# Nanobody design against a conserved archaeal protein from Coprothermobacter

Target (putative conserved archaeal protein, possibly a single domain): MNSLINENSSKKKVVIVISSGDKQVIMPALNMALKSKRDNLYEDVKVQFFGISQKIAAEDPDVQELISELVKAGISPMACRHISDKFEVTVKLDNLGFDNVQIPIEIAKLVNEGYIPMVF

Starting nanobody, numbered sequentially along the chain: QVQLVESGGGLVQAGDSLRLSCAASGRLFSKLAMAWFRQAPGKEREFVAAINRNGDTTYYADSVRGRFTISKDNAKNTVNLRMNSLKSEDTAIYYCAAVVKFLDVSDLLPDKMDYWGQGTQVTVSS

This is the structural model for those sequences.
């Protein structure tokens, strides 16, 4: 309570998990992550692609351009290594700045460190 | 933020070798494809050489193929251009450049680069 009165910045940490195959869902989620990072709305912002969204990122130029903006802002997006291999997009996502990781392990680690997941 | 600083330029004789270095600041270096461009007096800035983010694939302009070698050291945050058999037409300001999105050779254009150095002069006298 006193923290709100003192205008302290006890800000939360978030992980934005993007699973949708719908570009109209992916683009706003990425814009939210970028805005949040640029304006310091959270203590930390992480981004994970998990599922069909990984294929869209490898194929869609508008999604790719926004991903490049995230990387320039200091967010290295994560992708599930197994799914990237399945879609045969591992090298392309790596070249776009992704870290190919084991998402189930990474999301559990982040949640245990206090990150709030937001799923899209 | 990435800052790029070139070094190693100077005056040399035709046939000589020269090594340019580009030091990068910031944590993004391992995520960047790196390139060298050059601009001679009265000409447009032109592509010279590029290397992908992990350093295993290189690209060269036809005018320098076989004479120039680009390399990237992610541990030292540097990219180097070794220039052998220099010619008078190699005289130019050499610019280090970097880009996050690098999918193919069509991305090797000046307007596609995310970061630029200030340039270093190379002058080759005959």
């Amino acid at each position: 309570m006193n923290s709100l009165i003192n205008e302290n910045s006890s800000k939360k940490k978030v992980v934005i998990v993007i699973s949708s195959g719908d570009k109209q869902v992916i683009m706003p989620a990425l814009n939210m992550a970028l805005k949040s990072k640029r304006d310091n709305l959270y203590e930390d912002v992480k981004v994970q692609f998990f599922g069909i969204s990984q294929k869209i990122a490898a194929e869609d130029p508008d999604v790719q351009e926004l991903i490049s903006e995230l990387v320039k802002a200091g967010i290295s997006p994560m992708a599930c290594r197994h799914i990237s291999d399945k879609f045969e997009v591992t090298v392309k996502l790596d070249n776009l700045g992704f870290d190919n990781v084991q998402i189930p392990i990474e999301i559990a680690k982040l949640v245990n460190e206090g990150y709030i997941p937001m799923v899209f | 933020q990435v800052q790029l600083v070139e070094s190693g330029g100077g005056l040399v004789q035709a046939g000589d070798s020269l090594r340019l270095s580009c030091a990068a600041s910031g944590r993004l270096f391992s995520k960047l494809a790196m390139a060298w461009f050059r601009q001679a007096p009265g000409k447009e800035r032109e592509f010279v050489a590029a290397i992908n983010r992990n350093g295993d694939t290189t690209y060269y302009a036809d005018s320098v193929r076989g004479r120039f070698t680009i390399s990237k050291d992610n541990a030292k945050n540097t990219v180097n251009l070794r220039m052998n058999s220099l010619k008078s037409e190699d005289t130019a300001i050499y610019y280090c450049a970097a880009v996050v999105k690098f999918l193919d050779v069509s991305d090797l254009l000046p307007d596609k680069m995310d970061y630029w150095g200030q340039g270093t002069q190379v002058t080759v006298s005959s």

Every structure and binding outcome here was computed, and none was measured.

## Trial 1: Leu28Pro

The first replacement was Leu28Pro in the binder's CDR1, where leucine rested against the helical target residues Val71 and Lys72. With proline in place, the binder was predicted to badly underperform the incumbent, at this point the starting design. The complex could not be modelled reliably. Proline may have both removed a nonpolar contact and distorted the loop.

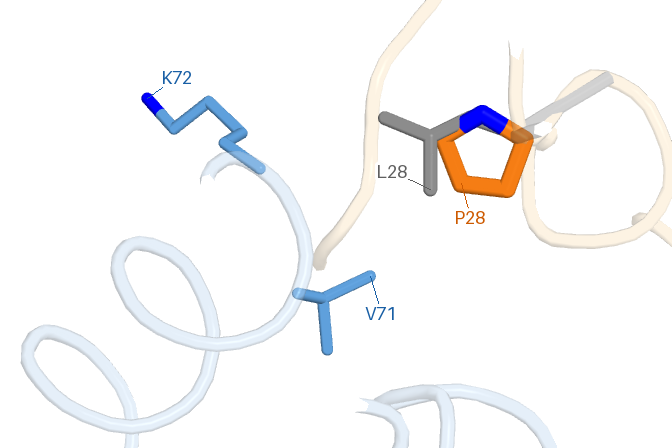
Leu28Pro beside target Val71 and Lys72, with the old side chain gray, the new one orange and target residues blue. These views use one predicted model apiece and draw its polar contacts as dashes; only those that persist from model to model count as bonds in the text.

## Trial 2: Tyr115Gln

Tyr115Gln altered a CDR3 residue that lay against the target's Lys72. Relative to the incumbent, it seemed to strongly disfavor complex formation, and no dependable binding mode emerged. An aromatic ring can cover a lysine's hydrocarbon stem, a job that glutamine probably did poorly.

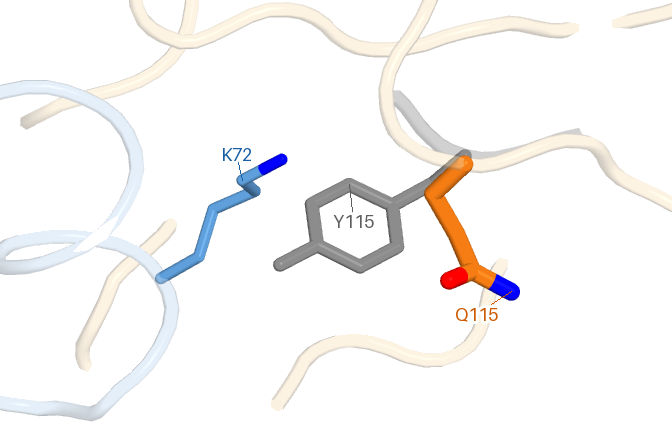
Tyr115Gln with target Lys72.

## Trial 3: Asn54Arg

Asn54Arg changed a CDR2 residue that had no lasting contact with the target. The replacement was predicted to be favorable for binding, and the variant became the incumbent. Arginine reached the target's Asp94, already engaged by the binder's Arg53. Its length and positive charge plausibly suited this acidic spot.

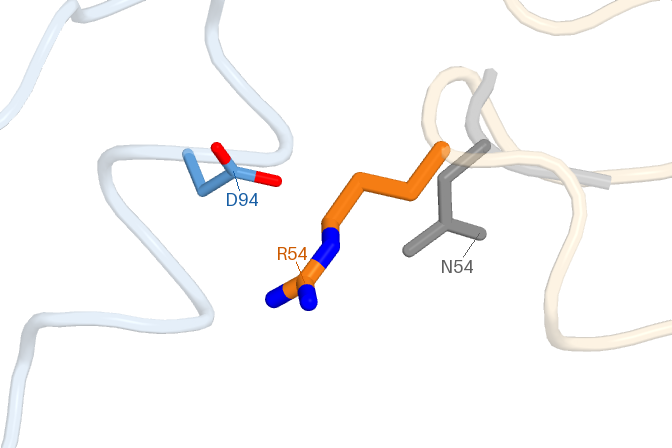
Asn54Arg with target Asp94.

## Trial 4: Phe102Leu

Phe102Leu, in CDR3, exchanged a residue that only grazed the target's Asn95. Of the two designs, the better predicted binder was the variant, which became the incumbent with Arg54 retained. Leucine also just brushed Asn95, but the binder's Leu103 now leaned on that residue, while its Leu28 lost touch with target Val71. The benefit may have been indirect, with a smaller side chain letting the loop settle differently.

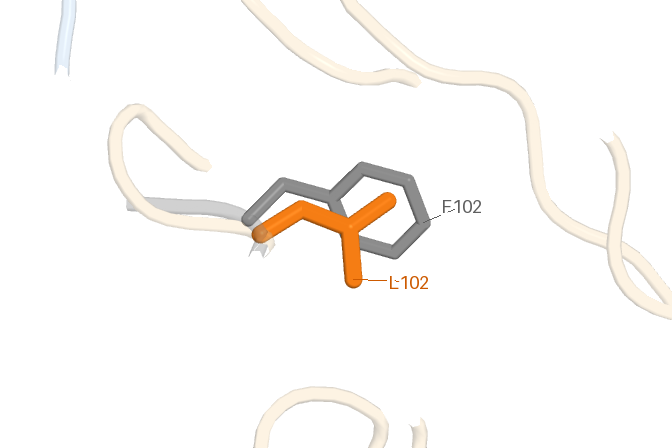
Phe102Leu, with no target residue close enough to draw.

## Trial 5: Leu109Thr

Leu109Thr fell further along CDR3, where leucine made no consistent target contact. Carrying it, the binder was essentially unchanged in predicted binding, and the incumbent stayed. Threonine did not engage the target either, which probably explained the indifference.

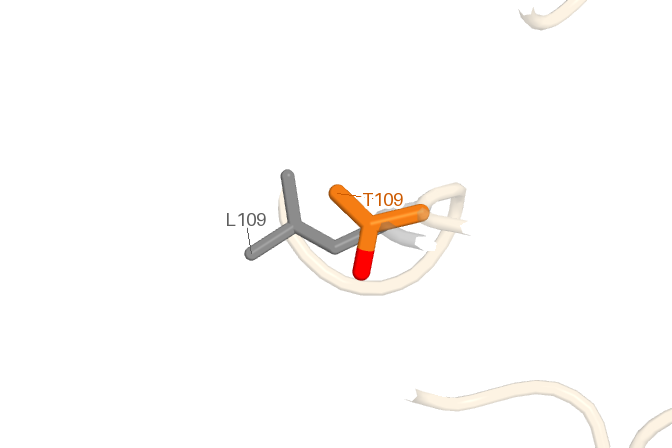
Leu109Thr, with no target residue near enough to show.

## Trial 6: Arg54Ala

Arg54Ala shortened the CDR2 arginine, which in the incumbent now both lay against target Asp94 and formed a salt bridge with it. With alanine in place, the binder was predicted to fall far short of the incumbent. The methyl group scarcely reached Asp94 and could offer it no charge, supporting the idea that arginine contributed through that pairing.

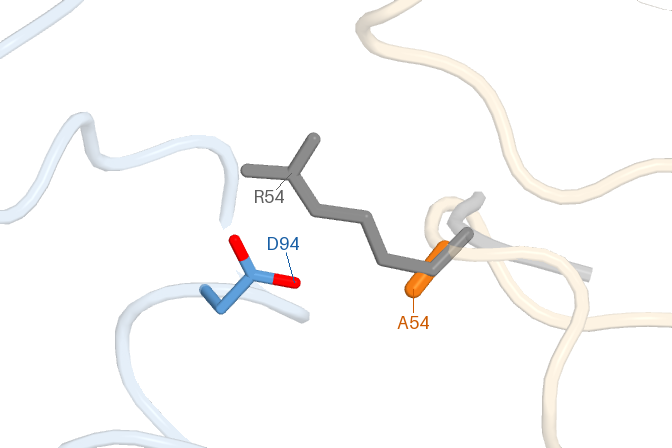
Arg54Ala with target Asp94.

## Trial 7: Leu103Phe

Leu103Phe enlarged a CDR3 side chain that sat against Lys92, Asn95 and Leu96 on a target helix. In the predictions, it strongly favored complex formation relative to the incumbent, and it was carried forward alongside Arg54 and Leu102.

Phenylalanine kept those contacts and extended to Gln64 on a neighboring target helix, while the binder's Lys101 gained a hydrogen bond to the same glutamine. The broad ring probably filled the space between the helices more completely, covering Leu96 and the nonpolar stems of the polar residues around it.

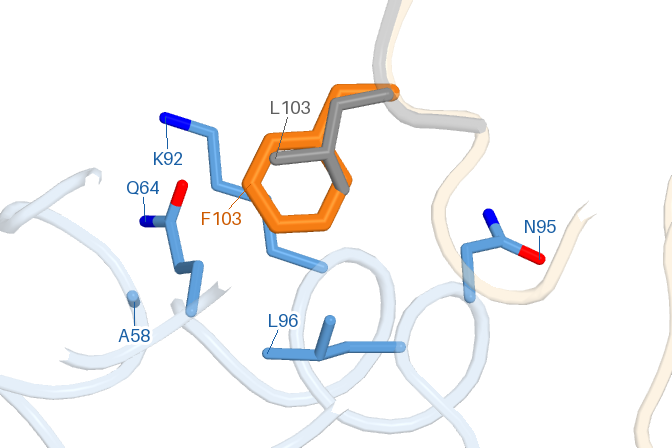
Leu103Phe among target Ala58, Gln64, Lys92, Asn95 and Leu96.

## Trial 8: Arg53Trp

Arg53Trp replaced a well-connected CDR2 residue. The arginine formed salt bridges with target Asp94 and Asp99, hydrogen-bonded to the backbone of Asp94 and Phe98, and lay against Asp94 and Gly97. The replacement was predicted to be highly unfavorable for binding, and the variant had no credible placement on the target. A rigid, neutral indole presumably could not satisfy this cluster of carboxylates and backbone oxygens.

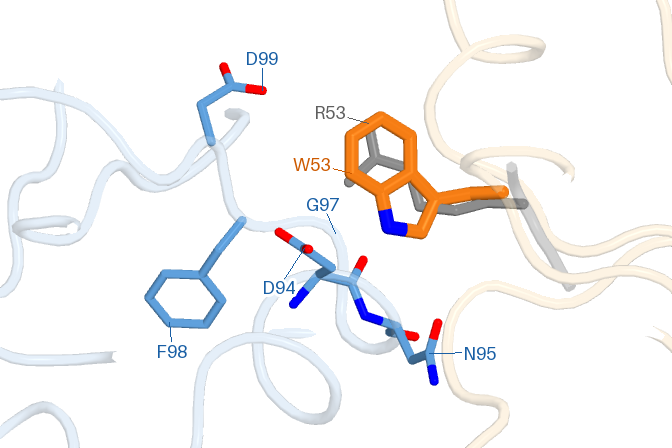
Arg53Trp near target Asp94, Gly97, Phe98 and Asp99.

## Trial 9: Lys101Gln

Lys101Gln removed a charge from CDR3, where lysine hydrogen-bonded to target Gln64 and ran alongside Gln64 and Leu96. Between incumbent and variant, the better predicted binder was the incumbent, by a wide margin.

Glutamine made contacts of its own, bonding to the backbone of Gln64 and Leu96 and touching Ser68 and Leu96. Elsewhere, however, the binder's Leu28 left target Lys72, its Lys31 left Val71, and its Leu102 lost a backbone hydrogen bond to Asn95. The shorter, neutral side chain may have gained its local bonds at the price of shifting the wider interface.

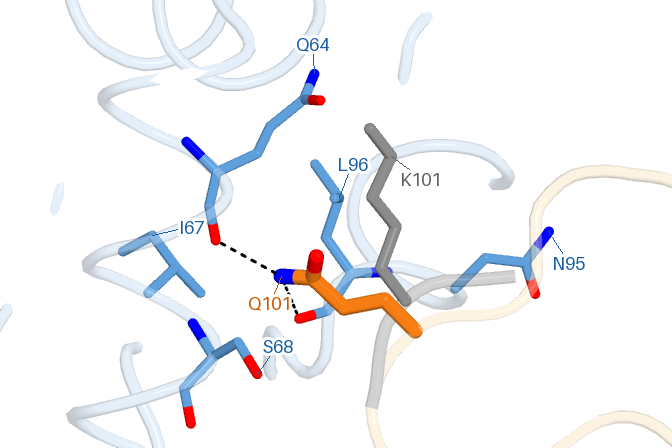
Lys101Gln near target Gln64, Ser68, Asn95 and Leu96.

## Trial 10: Leu102Arg

Leu102Arg changed the CDR3 residue whose backbone hydrogen-bonded to that of target Asn95. Carrying arginine, the binder was severely impaired in predicted binding, and its position on the target was uncertain. Losing a side chain need not break a backbone bond, so the contacts did not explain this. The long, charged group may have crowded the helix or unsettled the loop.

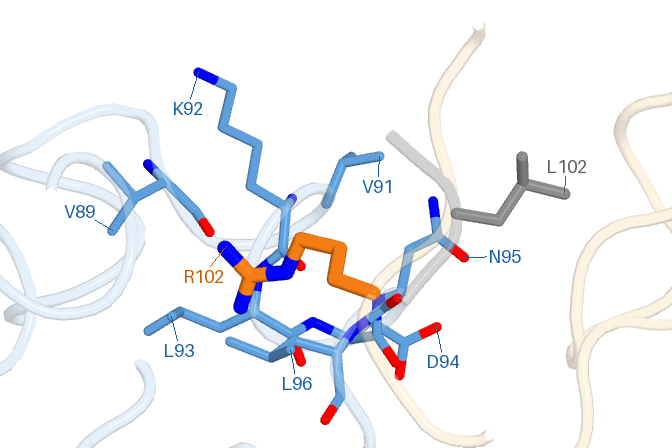
Leu102Arg, laid onto the earlier design's pose, near target Lys92, Asp94, Asn95 and Leu96.

## Trial 11: Lys31Arg

Lys31Arg kept the charge of a CDR1 residue that touched target Val71 and Gly97 and formed a salt bridge with Asp99. With arginine in place, the binder was predicted to roughly match the incumbent, so lysine stayed.

Arginine preserved the Val71 contact and the salt bridge, and hydrogen-bonded to Ser76 and the Gly97 backbone. These added bonds brought no evident gain, suggesting that either long, positive side chain met the site's main need.

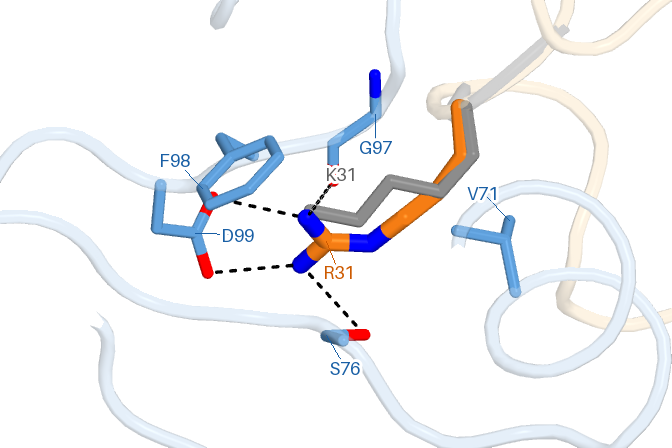
Lys31Arg near target Val71, Ser76, Gly97 and Asp99.

## Trial 12: Arg53Lys

Arg53Lys exchanged one basic residue for another in CDR2, where arginine spanned target Asp94, Gly97, Phe98 and Asp99. Relative to the incumbent, the modelled replacement heavily disfavored complex formation.

Lysine maintained the interactions with Asp94 but lost the rest, and the binder's Lys31 came away from target Val71. Positive charge alone appeared insufficient. Arginine's flat guanidinium group can donate hydrogen bonds across a wider span than lysine's compact amine.

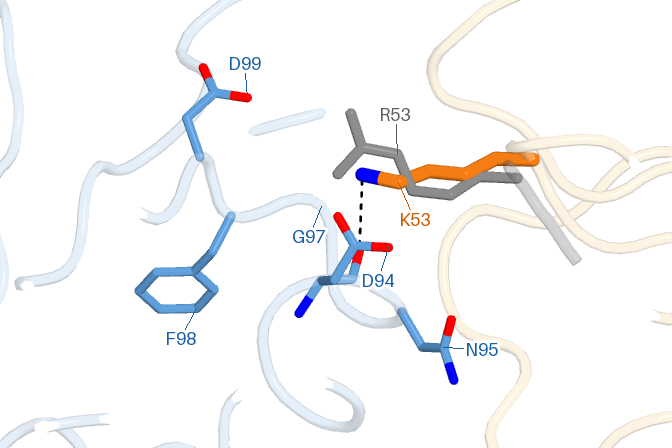
Arg53Lys near target Asp94, Gly97, Phe98 and Asp99.

## Trial 13: Arg54Thr

Arg54Thr put a small polar residue in place of the CDR2 arginine paired with target Asp94. It was predicted to be unfavorable for binding. Threonine found no stable contact, and the neighboring Arg53 also lost its salt bridge and close fit with Asp94. Asparagine, alanine and threonine had now all trailed arginine here, consistent with a need for reach, positive charge or both.

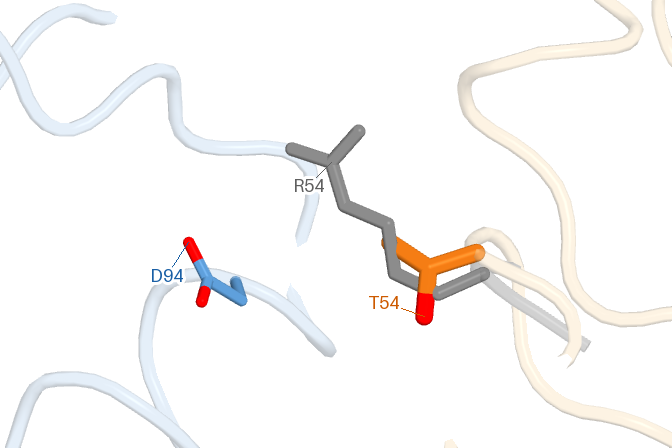
Arg54Thr with target Asp94.

## Trial 14: Phe103Ile

Phe103Ile exchanged the CDR3 ring that touched target Gln64, Lys92, Asn95 and Leu96 for a branched aliphatic group. Of the two designs, the incumbent was by far the better predicted binder. Isoleucine reached only Lys92 and Leu96. As with leucine earlier, hydrophobicity without the ring's breadth seemed to leave the site underfilled.

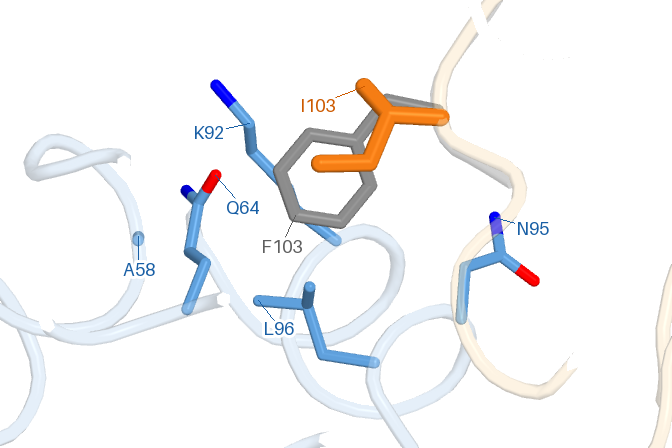
Phe103Ile among target Ala58, Gln64, Lys92, Asn95 and Leu96.

## Trial 15: Arg53Asp

Arg53Asp reversed the charge of the CDR2 residue that bridged target Asp94 and Asp99. Carrying aspartate, the binder was greatly impaired in predicted binding, and no convincing complex was obtained. A short acidic side chain would forfeit arginine's hydrogen bonds and probably be repelled by both target aspartates.

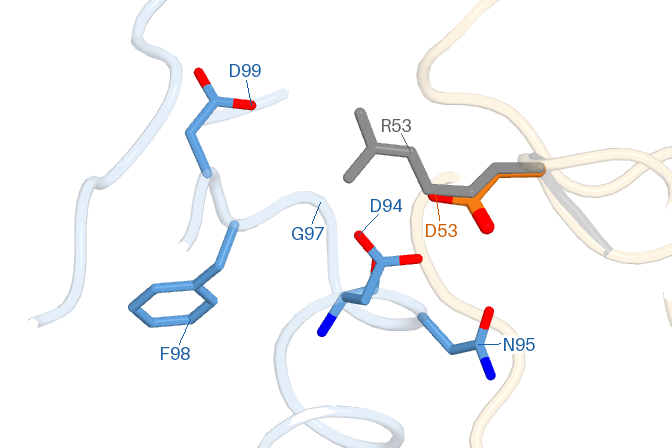
Arg53Asp, laid onto the earlier design's pose, near target Asp94, Gly97, Phe98 and Asp99.

## Trial 16: Phe103Pro

Phe103Pro replaced the CDR3 phenylalanine lodged against target Gln64, Lys92, Asn95 and Leu96. With proline in place, the binder was predicted to perform far below the incumbent, and the modelling yielded no trustworthy arrangement. Proline lacked the aromatic surface and may also have bent the backbone next to Leu102's hydrogen bond.

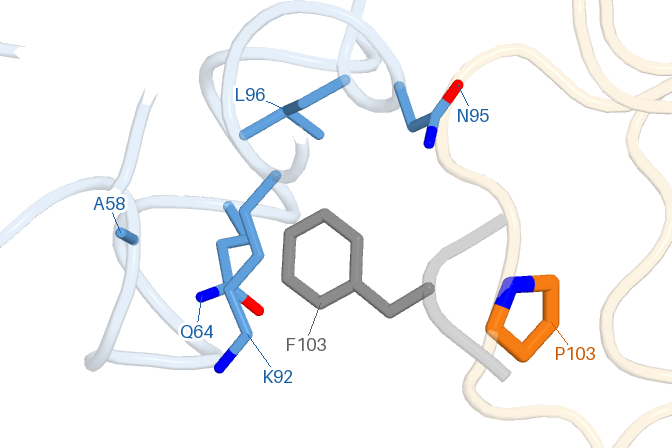
Phe103Pro, laid onto the earlier design's pose, among target Ala58, Gln64, Lys92, Asn95 and Leu96.

## The final design

The best design overall combined Asn54Arg, Phe102Leu and Leu103Phe. It was predicted to bind far better than the starting nanobody, with a confidently modelled interface.

Final sequence: QVQLVESGGGLVQAGDSLRLSCAASGRLFSKLAMAWFRQAPGKEREFVAAINRRGDTTYYADSVRGRFTISKDNAKNTVNLRMNSLKSEDTAIYYCAAVVKLFDVSDLLPDKMDYWGQGTQVTVSS

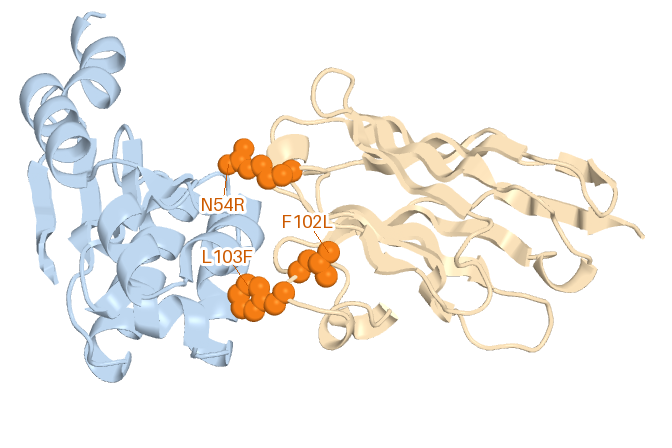
The whole final complex, with the target pale blue, the binder pale orange and the side chains that differ from the start as orange spheres.

## What this target wants from a binder

The predictions favored positive side chains facing the target's Asp94 and Asp99. Binder position 53 needed arginine, which linked both aspartates and the nearby backbone, and even lysine could not stand in. Position 54 also did best with arginine, whereas position 31 accepted either lysine or arginine.

In CDR3, the predictions favored a broad aromatic side chain at 103, reaching from the target's Lys92, Asn95 and Leu96 across to Gln64. Beside it, lysine was preferred to glutamine at 101, and leucine to phenylalanine or arginine at 102. Around the target's Lys72, they supported keeping binder Leu28 and Tyr115, though each faced only one alternative. The binder's Val100 (against Ser68 and Val71) and Asp114 (salt-bridged to Lys72) also contributed contacts but were never varied.

The changes to avoid, on these predictions, were proline at 28 or 103, loss of the aromatic ring at 103 or 115, short neutral residues at 54, and tryptophan, lysine or aspartate at 53. Extra hydrogen bonds were no guarantee of better predicted binding, and were best judged by whether the rest of the interface held.